An arginine on a strand of the C-type lysozyme inhibitor domain-containing protein from Phormidesmis priestleyi met the starting nanobody through hydrogen bonds, a salt bridge and nonpolar packing all at once. This structure, like every structure and effect on binding described here, was a computed estimate, presumably a reasonable one, and nothing was measured.

Target sequence: MFCLHLCHENTCSQGKAFVATFTQDKAKVTLLDTRQVLRMRQVRSGSGIQYVNAGYHLFSKGKEARIEINNKPAYENCVTP

Starting nanobody: QVQLQESGGGLVQPGGSLRLSCSASGSLDRILLVGWYRQALGKQRELVANINLSDGFKYIDSVKGRFTISRDNAKNMVYLQMNSLKPEDTAVYFCNALTIDLVGDPDDKEYWGQGTQVTVSS

Computed backbone of the complex, before any changes:
Amino acid sequence: MFCLHLCHENTCSQGKAFVATFTQDKAKVTLLDTRQVLRMRQVRSGSGIQYVNAGYHLFSKGKEARIEINNKPAYENCVTP
Amino acid sequence: QVQLQESGGGLVQPGGSLRLSCSASGSLDRILLVGWYRQALGKQRELVANINLSDGFKYIDSVKGRFTISRDNAKNMVYLQMNSLKPEDTAVYFCNALTIDLVGDPDDKEYWGQGTQVTVSS
């Protein structure tokens, strides 16, 4: 029934979760707690892969991720199964 | 497109139990989240419970320990087991699905069922 092949669900601390899909230099992120959709662009940084939209920053490394909102932690310790 | 149909509502006495079912059909491979909402007469629709891709669940405080959301992916069903029902649980219960658009659409889409009435009364 659910999106099992096309979606990367990230399970985070405090029961939070988000789903991301990636195309080239962009990410579409759905925050499951608020149902908000973020269309983010990849930016290069010296220490990893980062996507941004206004005050939202997604940091991704391997199977781990986190999201900051206005430079404050929001989705922490997120992992893909 | 996703179609949702609720069933299992009815009249029960306080302390009773009901199991609501949500049957899903259509394009089900894009569903991110299925939830139950309720709307009491004269009130705004409120979330009751959600279940996600990884069987993570979330409940509002007033139903924790009494209600359980679950799913059966083989049957395309999501359930809400409601135990220890109280008169304050009286409402129309709606199934909701949040789907992802994998191409170009600015927002994900939501789909709603028609609702099923739950009445808890002596």
């Amino acid at each position: 029934m659910f999106c099992l092949h096309l979606c990367h669900e990230n399970t985070c601390s405090q029961g939070k979760a988000f789903v991301a899909t990636f195309t080239q230099d962009k990410a579409k992120v759905t925050l499951l707690d608020t149902r908000q959709v973020l269309r983010m662009r990849q930016v290069r940084s010296g220490s990893g892969i980062q996507y941004v939209n206004a005050g939202y920053h997604l940091f991704s490394k391997g199977k781990e991720a986190r999201i900051e909102i206005n430079n404050k932690p929001a989705y922490e310790n997120c992992v893909t199964p | 497109q996703v179609q949702l149909q609720e069933s299992g509502g009815g009249l029960v006495q306080p302390g009773g139990s009901l199991r609501l079912s949500c049957s899903a059909s259509g394009s089900l491979d894009r569903i991110l989240l299925v939830g139950w909402y309720r709307q009491a007469l004269g009130k705004q629709r409120e979330l009751v419970a959600n279940i996600n891709l990884s069987d993570g669940f979330k409940y509002i405080d007033s139903v924790k320990g009494r209600f359980t959301i679950s799913r059966d992916n083989a049957k395309n069903m999501v359930y809400l087991q409601m135990n220890s029902l109280k008169p304050e649980d009286t409402a129309v219960y709606f199934c909701n699905a949040l789907t992802i658009d994998l191409v170009g659409d600015p927002d994900d889409k939501e789909y709603w069922g028609q609702g099923t009435q739950v009445t808890v009364s002596s």

Residues were numbered sequentially along each chain, not by an antibody convention. The arginine, target R35, faced binder Y37, N96, L98 and E110. Elsewhere, the binder's CDR1 loop lay along target M1, F2 and C3, CDR2 met target E9, and CDR3 reached target K28, T30 and V37. Each variant was made from the best design so far, called the reference, and compared with it.

Carrying D107E, the binder formed a stronger predicted interaction than the starting design. This CDR3 residue had only grazed target R39, and the longer glutamate lay at the edge of target K28. Elsewhere, binder K58 gained a salt bridge with target D33, so the benefit may have been indirect. The variant became the reference.

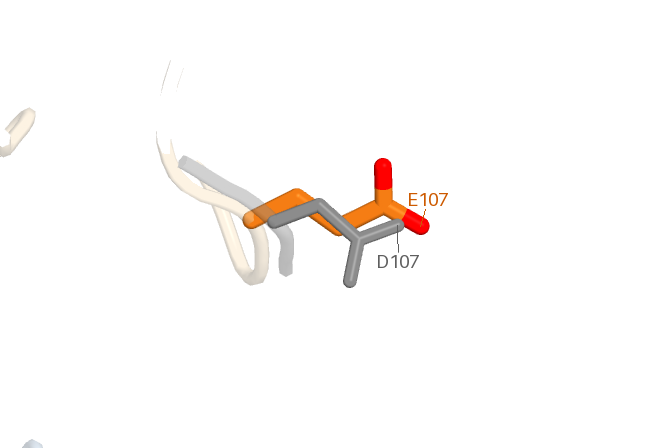
The D107E site, with the old side chain gray and the new one orange; target residues, blue in close-ups, were too distant to be drawn. These views use one predicted model apiece and draw its polar contacts as dashes; the text counts only contacts that most of the models share.

With L98Q, the binder was expected to bind far less avidly. The CDR3 leucine had rested against target R35, whereas the variant could not be placed reliably on the target. Arginine has a hydrocarbon stem, which a polar amide probably covered less well.

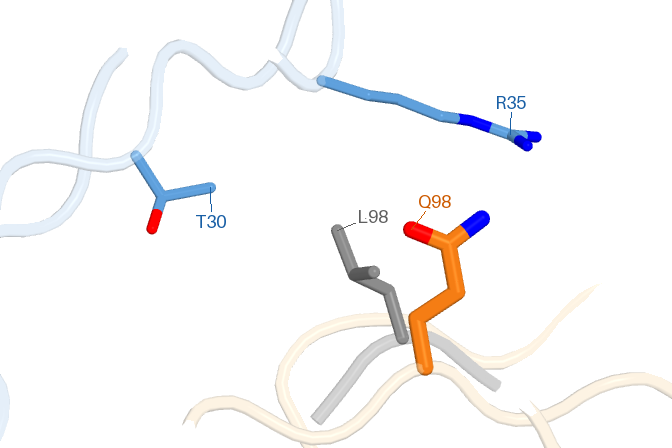
L98Q beside target T30 and R35.

Put simply, R30G left the binder's predicted grip about as before. Arginine and glycine alike only skimmed target C3 from CDR1, suggesting that the long, charged side chain contributed little on balance. The mutation was not kept.

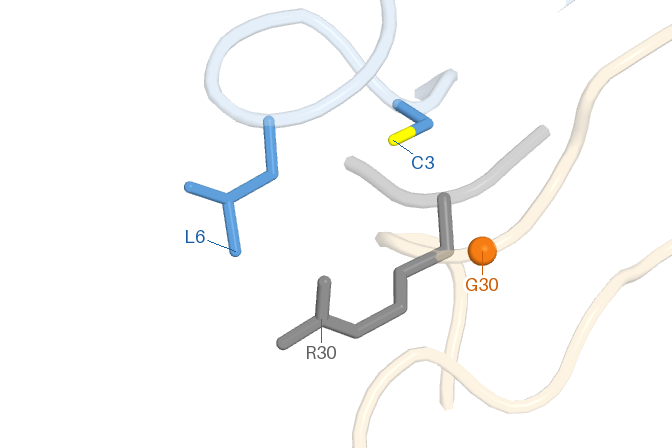
R30G with target C3 and L6.

The R30I variant, built from the same reference, was computed to be much the weaker binder. No dependable complex emerged. Since glycine had been tolerated, losing arginine's faint contact with target C3 was an unlikely cause; the β-branched isoleucine may instead have distorted the loop.

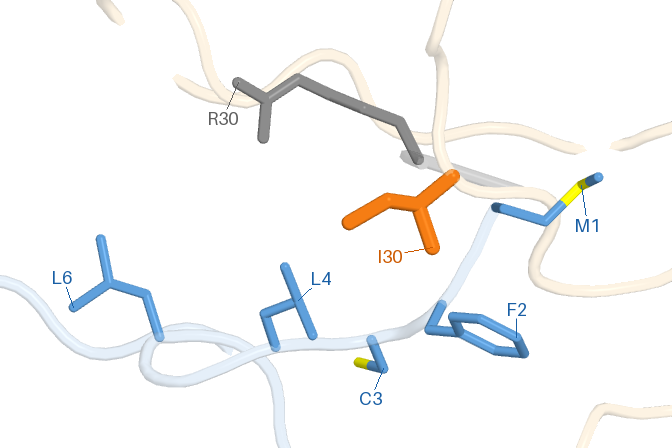
R30I near target M1, F2, C3, L4 and L6.

The D105G variant looked neither better nor worse than the reference in the prediction. This CDR3 position kept its backbone hydrogen bond to target K28 and added one to target R39. Such bonds need no side chain, which may explain the tolerance. The reference retained D105.

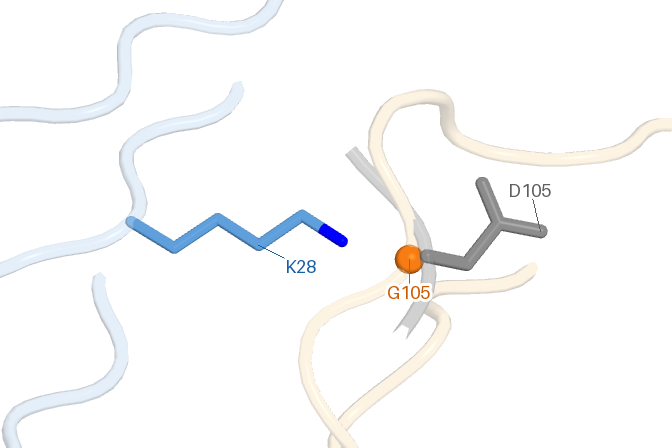
D105G next to target K28.

Carrying L98N, the binder formed a far weaker modelled interaction. Leucine's contact with target R35 gave way to an uncertain placement of the whole nanobody. A shorter amide thus served no better than glutamine, again pointing to a need for nonpolar surface.

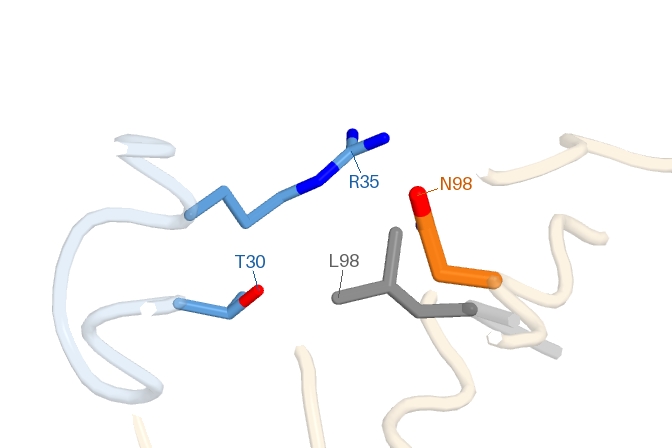
L98N with target T30 and R35.

With K58Y, the binder was predicted to bind much less avidly. An uncharged ring could not reproduce the CDR2 lysine's salt bridge to target D33, and no convincing arrangement was found. Yet R30G had lost that bridge harmlessly, so tyrosine's bulk may have mattered more.

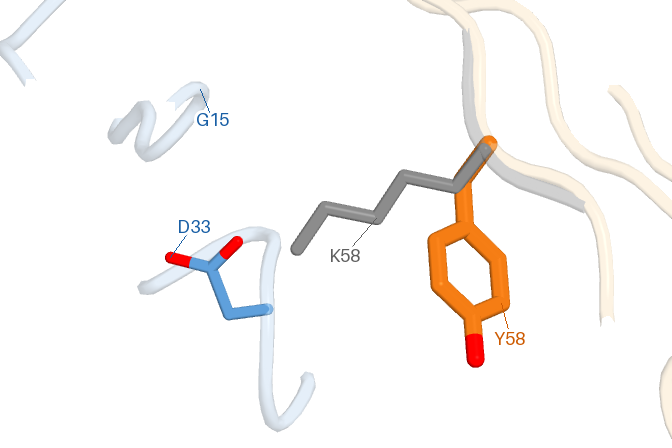
K58Y laid onto the earlier design's pose, with target G15 and D33.

N96Q made the modelled binder stick far less tightly. At the base of CDR3, asparagine had hydrogen-bonded to target R35; with glutamine, the binding geometry was unresolved. Both carry an amide, so the extra methylene presumably fitted poorly.

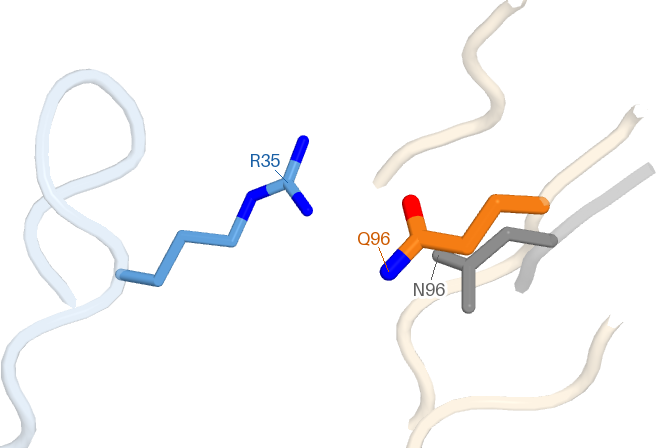
N96Q beside target R35.

The N52T variant was built from the reference, which still carried only D107E, and was the stronger predicted binder. In CDR2, asparagine had simply leaned against target E9. Threonine hydrogen-bonded to E9 and also touched target L32, plausibly putting both its hydroxyl and its methyl group to use. The mutation was carried forward, although binder K58 lost its salt bridge.

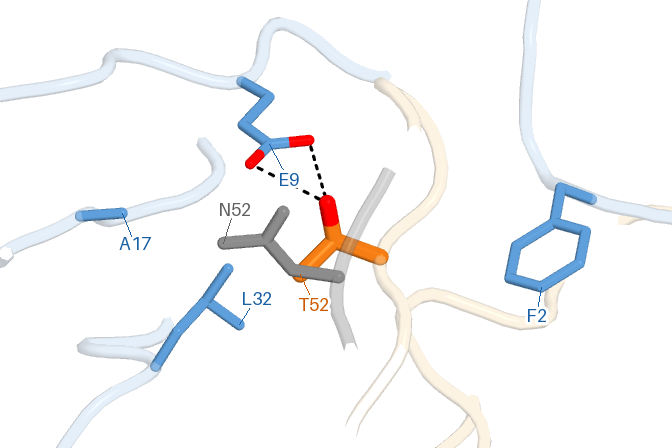
N52T among target F2, E9, A17 and L32.

The D108G variant looked about equal to the new reference in computed binding. The CDR3 aspartate had formed a salt bridge with target K28, hydrogen-bonded to target T30 and nestled against target V37, while glycine merely brushed V37. A new backbone hydrogen bond from binder G104 to K28 replaced one from binder E107. These contacts did not explain why so much could be spared, and D108 stayed.

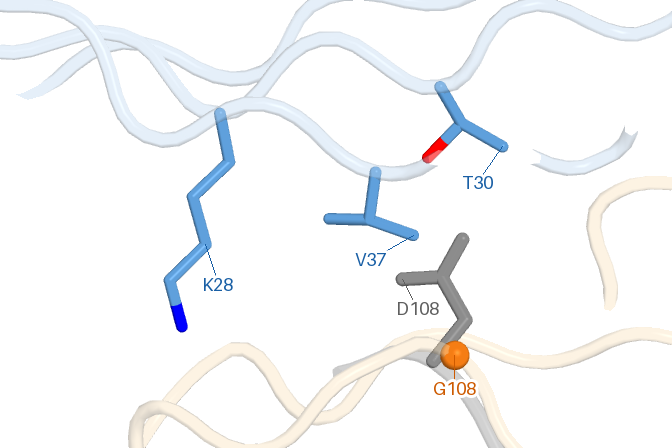
D108G with target K28, T30 and V37.

Carrying R30Q, the binder formed a stronger computed interaction than the reference. Glutamine, like arginine, scarcely reached target C3. However, binder L28 gained a backbone-to-backbone hydrogen bond with target F2, and binder P106 engaged target K28 and R39. A neutral side chain without β-branching may have let CDR1 settle more favorably. This variant became the reference.

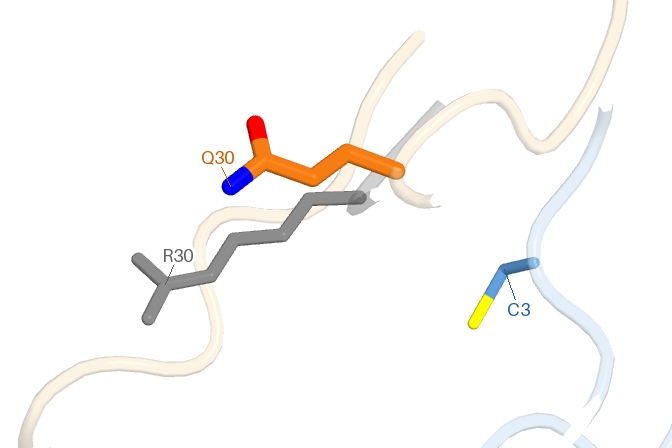
R30Q near target C3.

With L98G, the binder was expected to hold the target far less avidly. Removing the side chain that had lain against target R35 left no trustworthy complex. Together with the amide variants, this suggested that leucine's nonpolar bulk was itself needed.

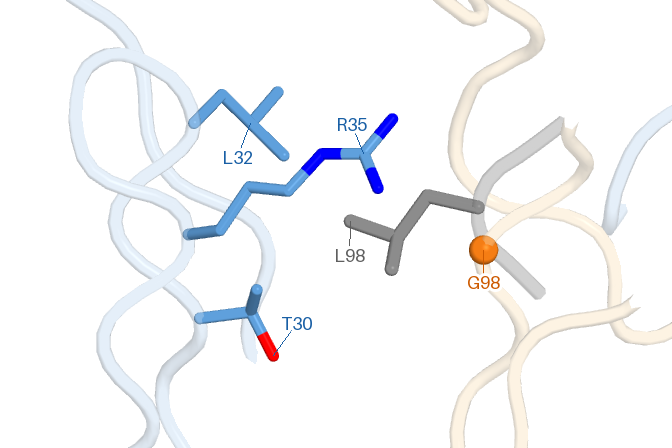
L98G with target T30, L32 and R35.

Put simply, N96D made the binder stick less tightly in the prediction. The hydrogen bond to target R35 became a salt bridge, but binder L28 lost its hold on target M1 and F2. With binder E110 already available to pair with R35, another carboxylate may not have repaid the cost of shedding its water.

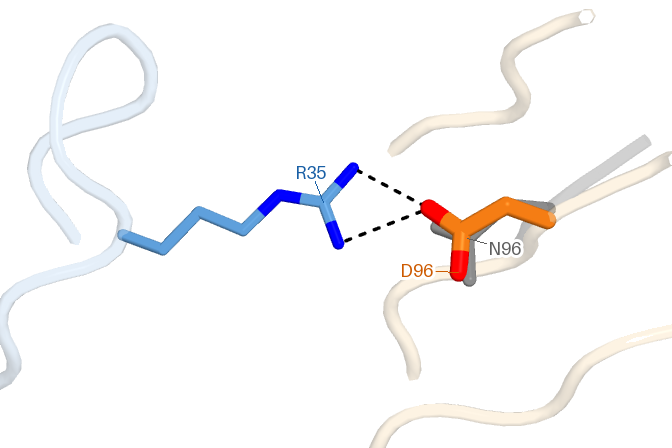
N96D next to target R35.

The I31P variant, built from the same reference, was the weaker predicted binder. In CDR1, isoleucine had sat against target M1 and F2 while its backbone hydrogen-bonded to that of target C3. Proline kept no lasting contact. It lacks an amide hydrogen and restricts the main chain, which probably upset this pairing.

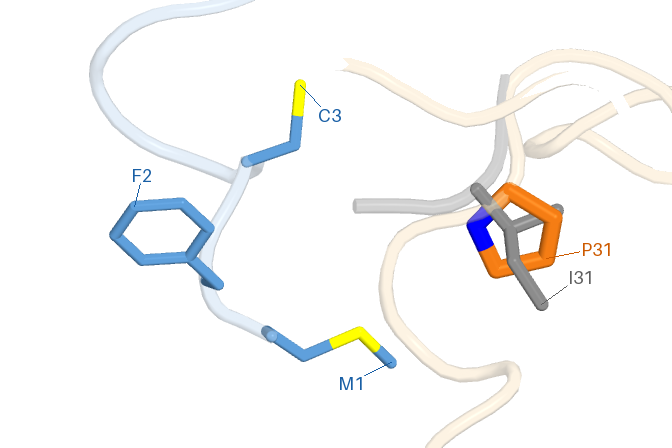
I31P alongside target M1, F2 and C3.

The I31D variant looked like a far worse binder when modelled. It found no well-defined position on the target. Aspartate could in principle keep the backbone bond to target C3, but its charge was probably unwelcome where isoleucine had met the nonpolar target M1 and F2.

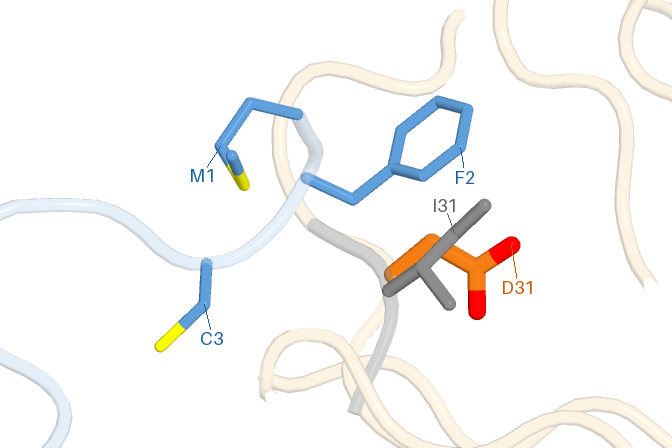
I31D alongside target M1, F2 and C3.

Carrying D29V, the binder formed a much weaker predicted interaction. This CDR1 aspartate had only grazed target F2 and C3, and valine only grazed target M1. Neighboring contacts shifted, with binder L28 releasing M1 and F2, but they did not clearly account for so large a loss.

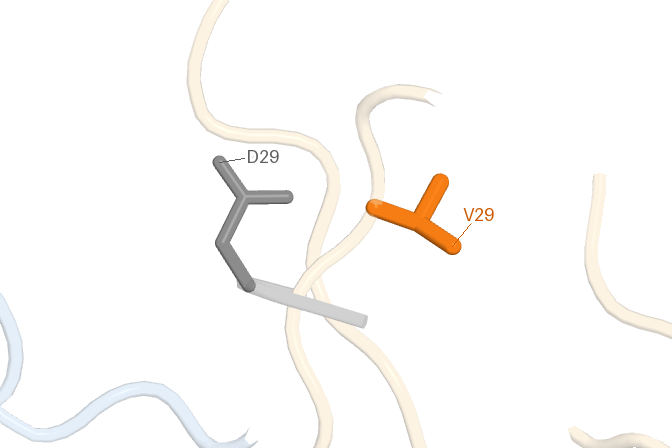
D29V, with the old binder laid onto the new pose and no target residue near enough to draw.

With L32Y in CDR1, the binder was computed to bind far less avidly. The leucine had touched target V19, and the tyrosine variant could not be positioned with any certainty. Its larger, rigid ring and hydroxyl may have been too much for that nonpolar patch.

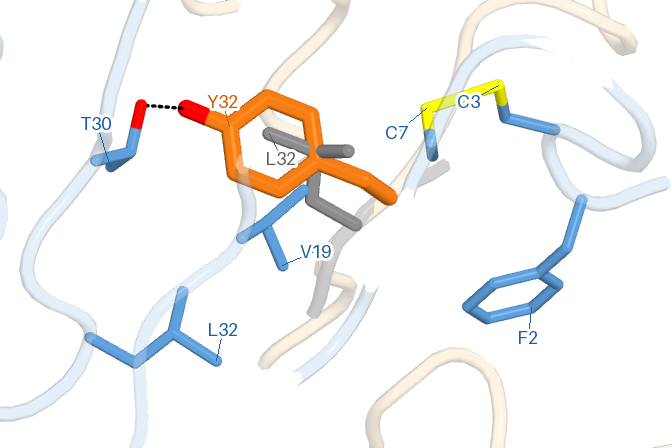
Binder L32Y among target F2, C3, C7, V19, T30 and L32.

S54L made the binder stick far more tightly in the prediction. This CDR2 position gave up serine's side-chain hydrogen bond to target E9 but kept the backbone one, and leucine now lay against both E9 and target P81. Burying that surface probably outweighed a polar bond for which water competes. Binder V2, Q30 and I31 also gained contacts at the target's N terminus, while binder L28 lost its own. The variant became the reference.

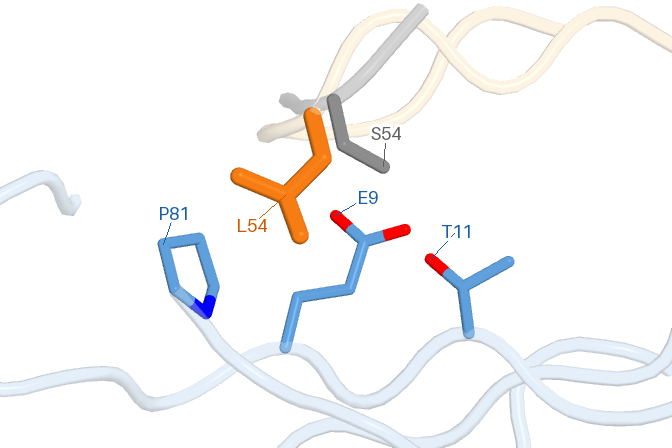
S54L with target E9, T11 and P81.

The D108E variant was built from this reference and was predicted to be much the weaker binder. Glutamate kept contact with target V37 but lost the salt bridge to target K28 and the hydrogen bond to target T30. Because glycine had shed those bonds harmlessly in an earlier reference, the likelier problem was accommodating a longer charged side chain.

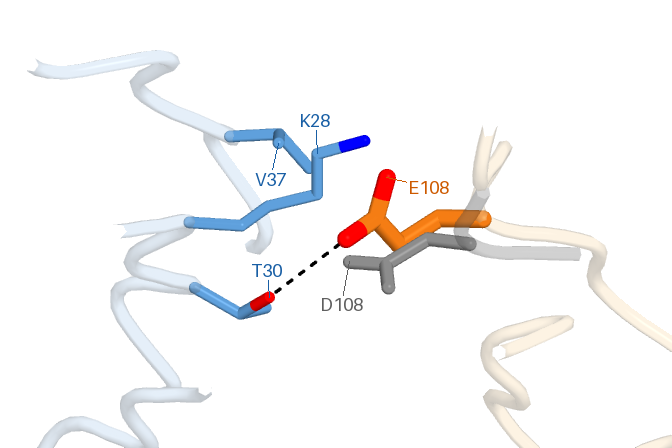
D108E with target K28, T30 and V37.

The best design overall combined R30Q, N52T, S54L and D107E. Its interface was modelled with confidence, and its predicted binding was far better than that of the start.

Final nanobody: QVQLQESGGGLVQPGGSLRLSCSASGSLDQILLVGWYRQALGKQRELVANITLLDGFKYIDSVKGRFTISRDNAKNMVYLQMNSLKPEDTAVYFCNALTIDLVGDPEDKEYWGQGTQVTVSS

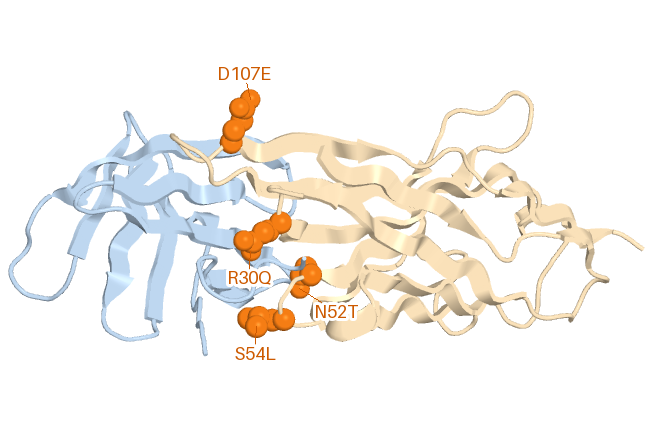
The whole final complex, with the target pale blue, the binder pale orange and the side chains that differ from the start as orange spheres.

The predictions favored a binder with aliphatic side chains at its main contacts: I31 against target M1 and F2, with its backbone free to pair; L32 near target C7 and V19; L54 against target E9 and P81; and L98 along target R35. Beside these, they favored compact, neutral hydrogen-bonding residues, binder T52 for target E9 and binder N96 for target R35. At the binder's margins they preferred Q30, E107 and the original D29, for reasons the contacts left unclear, while positions 105 and 108 each tolerated glycine.

The binder mutations they disfavored were amides or glycine at 98, proline or aspartate at 31, tyrosine at 32 or 58, β-branched nonpolar residues at 29 or 30, a negative charge at 96, and an extra methylene at 96 or 108. On this target, fit in size and shape appeared to count for more than adding a salt bridge.